User: What surface of the target does this antibody Fv cover? The target is a CPXCG motif-containing cysteine-rich protein from Alteromonadaceae.

Target: MNATLEQEYLCPHCSHINAIELDTHREMYREKYTTCDKCGSHLEVVPADGIGEKINLIVSLASSDIALR

Starting design: VH: QVQLQQWGAGLLKPSETLSLTCAVYGGSSGRYSESWIRQPPGKGLEWIGEIFDNGNINYNPSLKSRVTMSVDTSKNQFSLKVSSVTAADTAVYFCAREEVGPEYSDVWGKGTTVTVSS VL: QSVLTQPPSASGTPGQRVSISCSGSSSNIGRNFVWWYQQLPGTAPKLLIFANNKRPSGVPDRFSGSKSGTSASLAISGLRSEDEADYYCAAWDKSLSGSVFGTGTKVTVL

In silico complex, binder last:
């Protein structure tokens, strides 16, 4: 059983390095919501296949409806 | 191209409130943050806090109970208040603006000397 | 009161390479980008390095930064008399939810 690992990403608003714990076997292509540690922006993070066997995190500012959660 | 001009009262008595203002010229409408940093005489830099363009504020935990930062977007100004000052608050106070965009910038004001009498 | 630790001084002769260390922890340098600032006597700090190793426009390439683990380093190659200044590292600290500065290093050109 693989443990979840931290995956780093840049905040699309302030470029701060953030991290999220992710089980890529179970959470691939599913949105997760979080906030930037530094600027407080509400973020949507979606794990996706990268080039080769790498994992790519697609990060965007969350919509206003989702940001209220 | 960003330029900062700062001002405020330079001589205070203990228990008074320090109030400083920083005006921003040539700032972009992009992503930015504005901060205050102080430097006691002959000592190093101490970060006071920052406010982001989205309104989020972070304060130095050791100062948080006495510090308020604010913005006046109509005047392109941001301000610092430090309440209940003591001699330990004697320092040069700098404002700074960080812009995150195609070309990163981090510009500082010239500093305001603040002395709290003993 | 978390700070980043720097040597209090460093020195070299013109043309030499001087390195300044910046020691932090997993809550700051270990997870976050490092900035470096130069403060000439009587002036405000000026950014030399952002995001560990990037130079803003106008900063000569003889200034370089690196990071490994919980430590960072600023190197000044081809040391010149105008490099005599105080140097500070800085980083975000997650446990404090705030930025922290290094203790500062005075560089003297002999």
């Amino acid at each position: 059983m693989n443990a979840t690992l931290e995956q780093e990403y840049l905040c699309p608003h302030c470029s701060h390095i953030n991290a999220i714990e992710l089980d890529t076997h179970r959470e691939m292509y599913r949105e997760k919501y979080t906030t930037c540690d530094k600027c407080g922006s509400h973020l949507e993070v979606v794990p996706a296949d990268g080039i080769g066997e790498k994992i790519n995190l697609i990060v965007s500012l969350a919509s206003s409806d989702i940001a209220l959660r | 191209q960003v330029q900062l001009q700062q001002w405020g009262a330079g001589l205070l008595k203990p228990s008074e409130t320090l109030s400083l203002t920083c005006a921003v010229y040539g700032g972009s409408s992009g992503r930015y943050s504005e901060s205050w940093i102080r430097q006691p005489p002959g000592k190093g830099l101490e970060w006071i806090g920052e406010i982001f363009d989205n309104g989020n504020i972070n304060y130095n935990p050791s100062l948080k109970s006495r510090v308020t930062m604010s913005v006046d977007t109509s005047k392109n100004q941001f301000s610092l208040k430090v309440s209940s000052v003591t001699a330990a608050d004697t320092a040069v106070y700098f404002c700074a603006r960080e812009e995150v965009g195609p070309e990163y910038s981090d510009v500082w004001g010239k500093g305001t000397t603040v002395t709290v009498s003993s | 009161q978390s700070v980043l630790t720097q040597p209090p001084s460093a020195s070299g002769t013109p043309g030499q390479r001087v390195s300044i260390s910046c020691s932090g922890s997993s809550s700051n340098i270990g997870r976050n980008f490092v900035w470096w600032y130069q403060q000439l006597p009587g002036t405000a700090p000026k950014l030399l390095i952002f995001a560990n190793n990037k130079r803003p426009s106008g900063v000569p390439d003889r200034f370089s930064g690196s990071k490994s683990g919980t430590s960072a380093s600023l190197a000044i190659s081809g040391l010149r008399s105008e490099d005599e200044a105080d140097y500070y590292c800085a980083a975000w600290d997650k446990s404090l939810s705030g930025s922290v500065f290094g203790t500062g290093t005075k560089v003297t050109v002999l």

Reply: It covers two cysteine-bearing loops and the neighbouring strands. VH meets the loops around target His13 and Lys38, while VL reaches strand residues Glu6, Leu10, His16 and Ile17, as well as Asp37 and Lys38. Numbering is sequential along each chain and follows no antibody scheme. All structures and outcomes are computed, not measured, with each change judged by how a model rates the predicted interface.

User: What does VH N56V do?

Reply: It is disfavored by the calculation. VH Asn56, in CDR-H2, hydrogen-bonds to the backbone of target Lys38 and rests against Cys39. Valine's side chain cannot make that bond, a plausible cost, though the variant has no reliable placement to inspect.

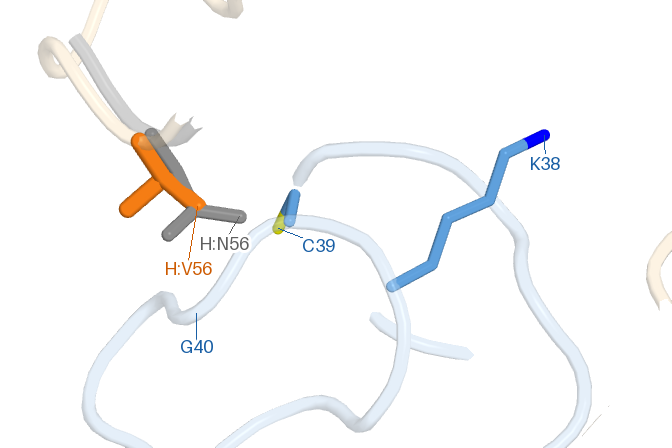
VH N56V near target Lys38, Cys39 and Gly40, with the old side chain gray, the new one orange and target residues blue. The close-ups each come from a single predicted structure, whose polar contacts are dashed; the text goes by what most predictions agree on, which may be fewer bonds.

User: And VH R31K with VL F33D?

Reply: The pair scores below the starting design. In CDR-H1, lysine still lies against target His13 but loses arginine's hydrogen bonds to the Pro12 and His13 backbone. In CDR-L1, Phe33 covers target Leu10 and Ile17, whereas aspartate only grazes Ile17. VH Asn56 gains a bond to the target Cys39 backbone, evidently too little to compensate. Either change could be responsible.

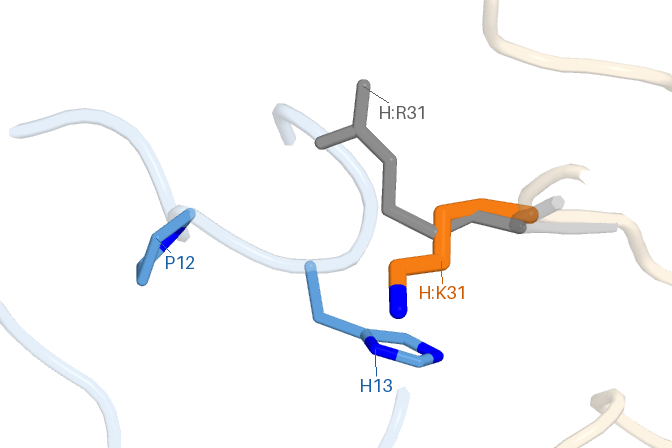
VH R31K beside target Pro12 and His13.

User: How about VL R31K with VL F33I?

Reply: The modelled interaction gets much weaker. These CDR-L1 changes alter both Arg31, which forms a salt bridge with target Glu6, and the ring over Leu10 and Ile17. The new contacts are uncertain, and this variant cannot separate the two effects.

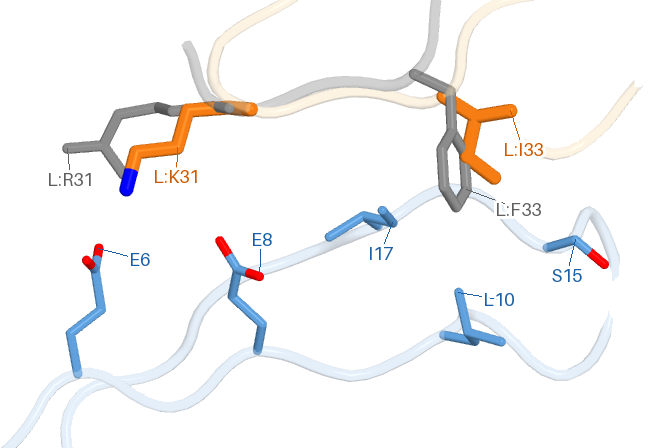
VL R31K and F33I with target Glu6, Glu8, Leu10, Ser15 and Ile17.

User: What about VL F33L alone?

Reply: It is expected to hurt. Leucine keeps the contact with target Ile17 but loses Leu10, although VH Asn56 adds a bond to the target Cys39 backbone. Being hydrophobic seems insufficient: spanning both strand residues may take phenylalanine's broad ring.

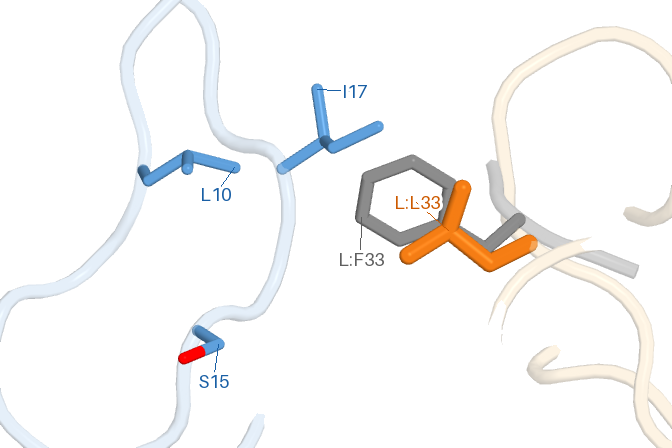
VL F33L near target Leu10, Ser15 and Ile17.

User: How does VH F52M fare?

Reply: It is strongly disfavored. VH Phe52, in CDR-H2, sits against target Lys38 and Cys39, and with methionine the model finds no dependable arrangement. A flexible chain may be a poor substitute for a flat, rigid surface against this loop.

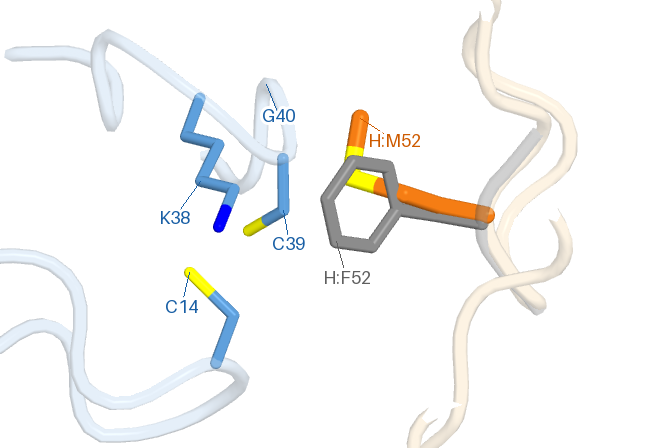
VH F52M laid onto the earlier design's pose, near target Cys14, Lys38 and Cys39.

User: And VH F52R with VL R31N?

Reply: This variant scores far below the starting design. It puts a positive charge where the ring meets target Lys38 and removes the charge paired with Glu6. Both could matter, but the predicted complex is too uncertain to tell.

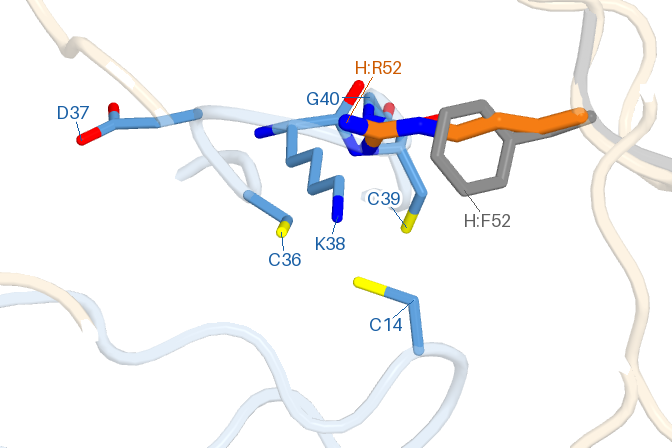
VH F52R laid onto the earlier design's pose, near target Cys14 and Cys36 through Gly40.

User: What happens with VH R31Q?

Reply: It is predicted to be neutral, so arginine stays. Glutamine lies against target His13 without arginine's backbone hydrogen bonds. Those bonds therefore look dispensable, which casts some suspicion on VL F33D in the earlier pair.

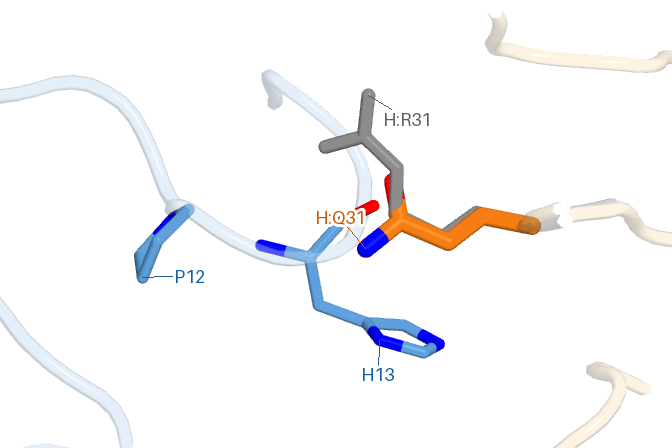
VH R31Q beside target Pro12 and His13.

User: And VH F52Y?

Reply: It is predicted to be deleterious. Tyrosine preserves the contacts with target Lys38 and Cys39, and VH Asn56 now reaches target Gly40. The added hydroxyl may be awkward to accommodate, but the contacts do not explain the loss.

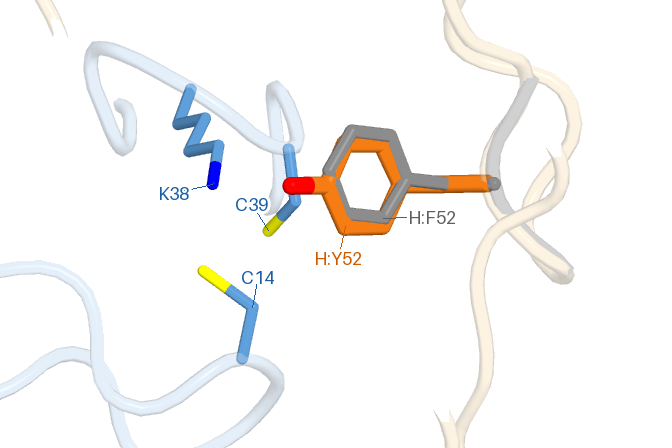
VH F52Y with target Cys14, Lys38 and Cys39.

User: What does VL R31K do by itself?

Reply: It scores about level with the starting design and is not kept. Lysine maintains the salt bridge to target Glu6, so either positive side chain appears to serve. This points to VL F33I, alone or in combination, as the trouble in their shared variant.

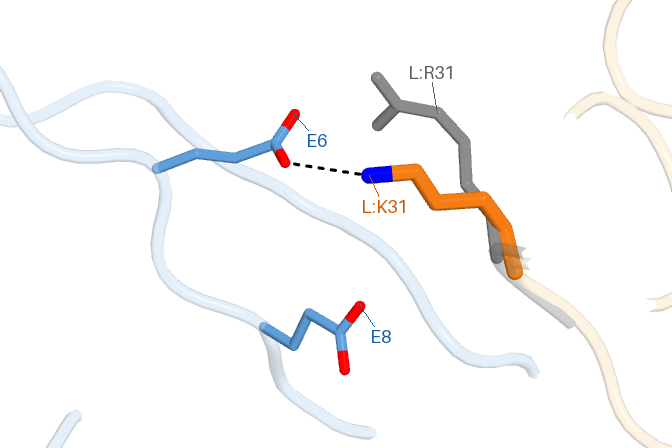
VL R31K near target Glu6 and Glu8.

User: How about VH E50D?

Reply: The modelled interaction gets weaker. This CDR-H2 residue only brushes target Lys38 as either glutamate or the shorter aspartate, and VH Asn56 gains a contact with target Gly40. These contacts offer no clear reason for the decline.

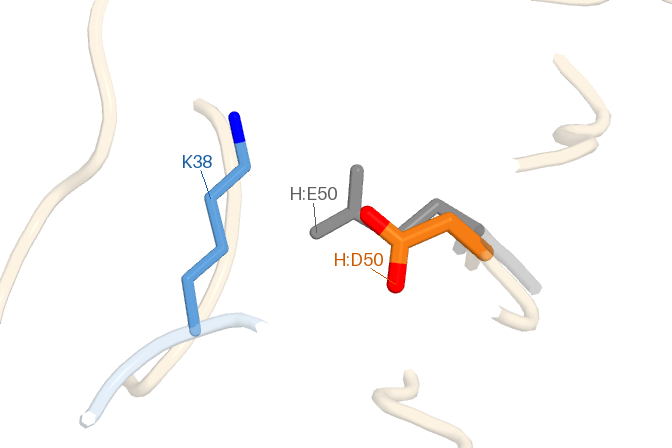
VH E50D beside target Lys38.

User: And VH R31H?

Reply: It is favored by the calculation and becomes the best design so far. Histidine stays against target His13 and hydrogen-bonds to it, replacing arginine's bonds to the Pro12 and His13 backbone. VH Asn54 also comes to rest on His13. A compact polar ring may fit this loop more snugly than the flexible arginine, lysine or glutamine.

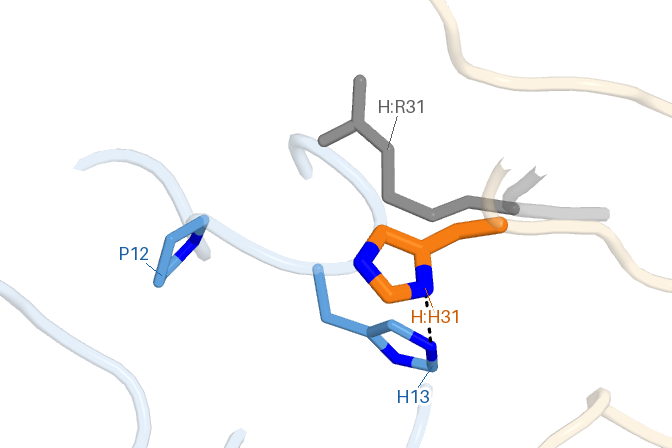
VH R31H beside target Pro12 and His13.

User: With VH His31 carried forward, what do VL R31N and VL F33L do?

Reply: Together they are expected to hurt badly. Asparagine loses the salt bridge to target Glu6 and merely skims Glu8 and Ile17, while leucine again holds Ile17 without Leu10. The drop exceeds that of F33L alone, suggesting that the charge matters, although the VH background also differs.

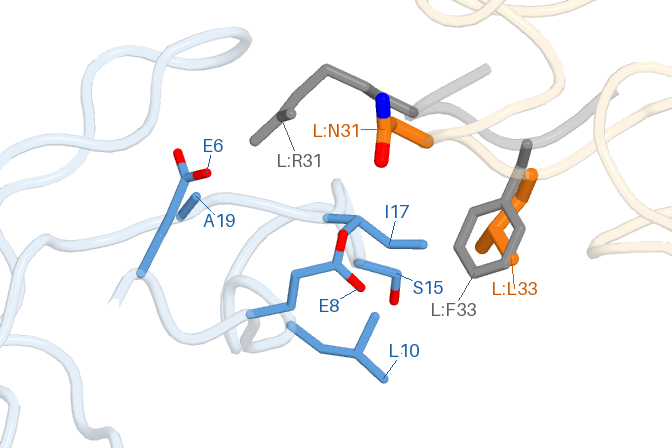
VL R31N and F33L with target Glu6, Glu8, Leu10 and Ile17.

User: What about VH N56D with VL F33A?

Reply: The pair scores far below the best design so far. Aspartate's charged side chain cannot donate a hydrogen bond to the target Lys38 backbone as asparagine can, and alanine is probably too small to span Leu10 and Ile17. No trustworthy placement emerges, and neither change can be singled out.

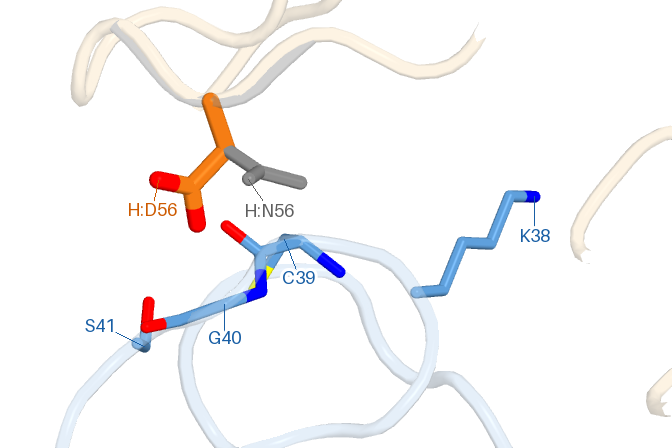
VH N56D laid onto the earlier design's pose, near target Lys38 through Ser41.

User: And VL F33G?

Reply: It is predicted to be strongly deleterious. Glycine removes the side chain covering target Leu10 and Ile17 and may also loosen CDR-L1. The resulting contacts are uncertain, but the outcome fits a need for a large hydrophobic surface here.

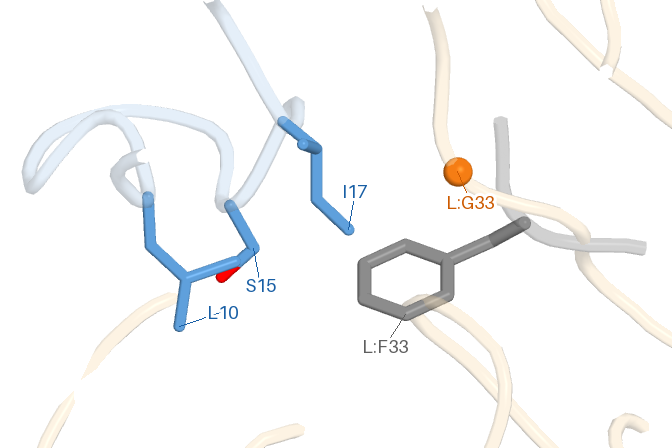
VL F33G near target Leu10, Ser15 and Ile17.

User: How does VL R31K fare alongside VH His31?

Reply: It is again predicted to be neutral, and arginine remains. This time lysine makes only glancing contact with target Glu6 and Ile17. Since losing the salt bridge costs nothing evident, a nearby positive charge may matter more than exact pairing.

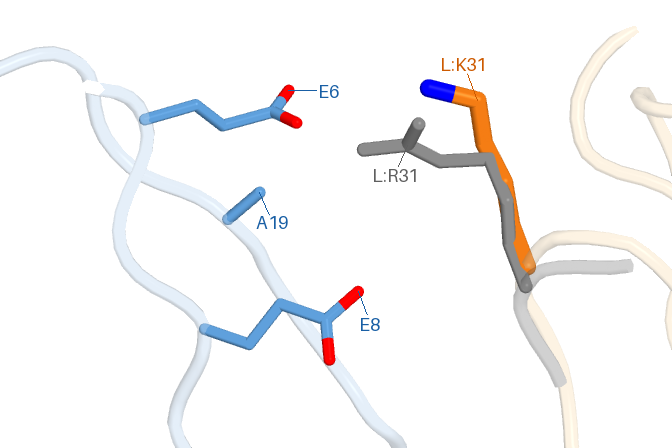
VL R31K near target Glu6, Glu8 and Ala19.

User: What does VH V100F do?

Reply: The modelled interaction gets stronger, and the change joins VH R31H in the best design so far. At this CDR-H3 position, both valine and phenylalanine lean on target Cys14. The larger ring may cover the cysteine more fully, though no new contact partner appears to explain the gain.

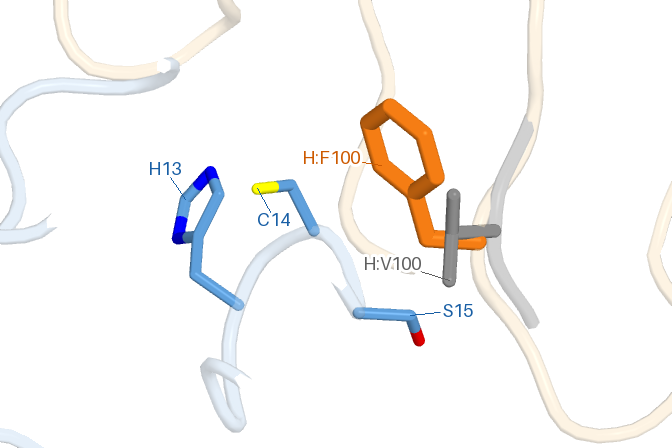
VH V100F with target His13, Cys14 and Ser15.

User: And VH F52P?

Reply: The calculation disfavors it heavily. Proline removes the ring against target Lys38 and Cys39 and restricts the backbone, possibly distorting CDR-H2. The model cannot place this variant with confidence, so that remains an inference.

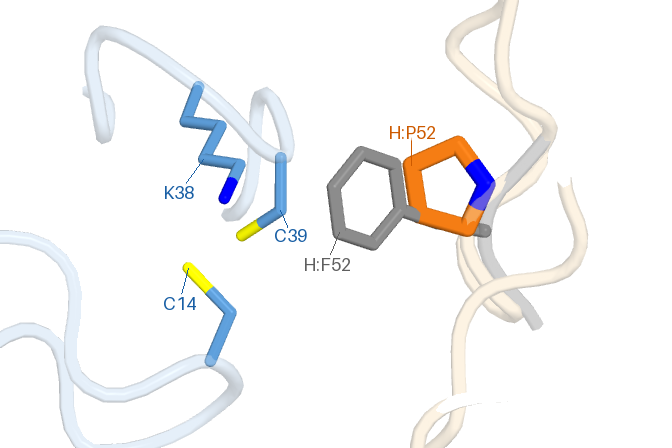
VH F52P laid onto the earlier design's pose, near target Cys14, Lys38 and Cys39.

User: How about VH N56H with VL A51Q?

Reply: The pair scores above the best design so far, and both changes are kept. VH His56 retains asparagine's bond to the target Lys38 backbone and its contact with Cys39, gives up a Cys39 backbone bond, and extends onto Gly40. In CDR-L2, Gln51 lightly touches target Ser15, where alanine has no consistent contact. VL Arg31 also gains a salt bridge to target Glu8. Wider loop coverage and the extra charge pair may contribute, but neither change can take the credit alone.

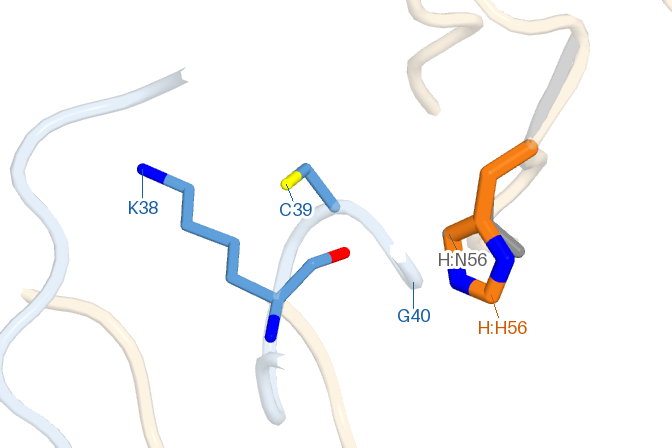
VH N56H near target Lys38, Cys39 and Gly40.

User: Which design is best overall?

Reply: The one carrying VH R31H, N56H and V100F with VL A51Q. It scores far above the starting design, and its interface is predicted with confidence.

Its sequence: VH: QVQLQQWGAGLLKPSETLSLTCAVYGGSSGHYSESWIRQPPGKGLEWIGEIFDNGHINYNPSLKSRVTMSVDTSKNQFSLKVSSVTAADTAVYFCAREEFGPEYSDVWGKGTTVTVSS VL: QSVLTQPPSASGTPGQRVSISCSGSSSNIGRNFVWWYQQLPGTAPKLLIFQNNKRPSGVPDRFSGSKSGTSASLAISGLRSEDEADYYCAAWDKSLSGSVFGTGTKVTVL

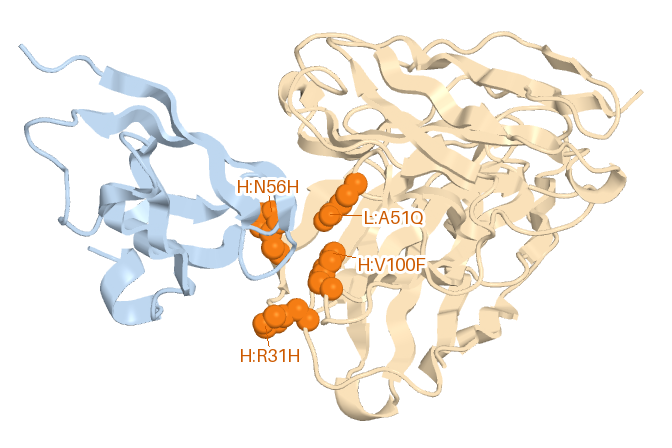
The whole final complex, with the target pale blue, the binder pale orange and side chains that differ from the start as orange spheres.

User: What does this target want from a binder?

Reply: The predictions favor rings against its two loops, surrounded by hydrogen bonds. That means histidine at VH 31 against target His13, phenylalanine at VH 100 against Cys14, and phenylalanine at VH 52 against Lys38 and Cys39. VH 56 appears to need a hydrogen-bond donor for the Lys38 backbone, with histidine favored in company with VL Gln51. On the strands, the predictions favor phenylalanine at VL 33 across target Leu10 and Ile17, and a positive residue at VL 31 near Glu6 and Glu8.

Other modelled contacts persist without being tested by any variant. VH Asp53 hydrogen-bonds to target His13, VH Asn54 to Ser41 and the Cys39 backbone, and VH Asn58 to the Lys38 backbone. VL Trp92 lies against target His16 and Lys38, and VL Lys94 pairs with Asp37.

The calculation argues against replacing VH Phe52, even with tyrosine, shrinking VL Phe33, shortening VH Glu50 or putting valine at VH 56. Removing the charge at VL 31 also looks unfavorable, though that evidence comes only from paired changes.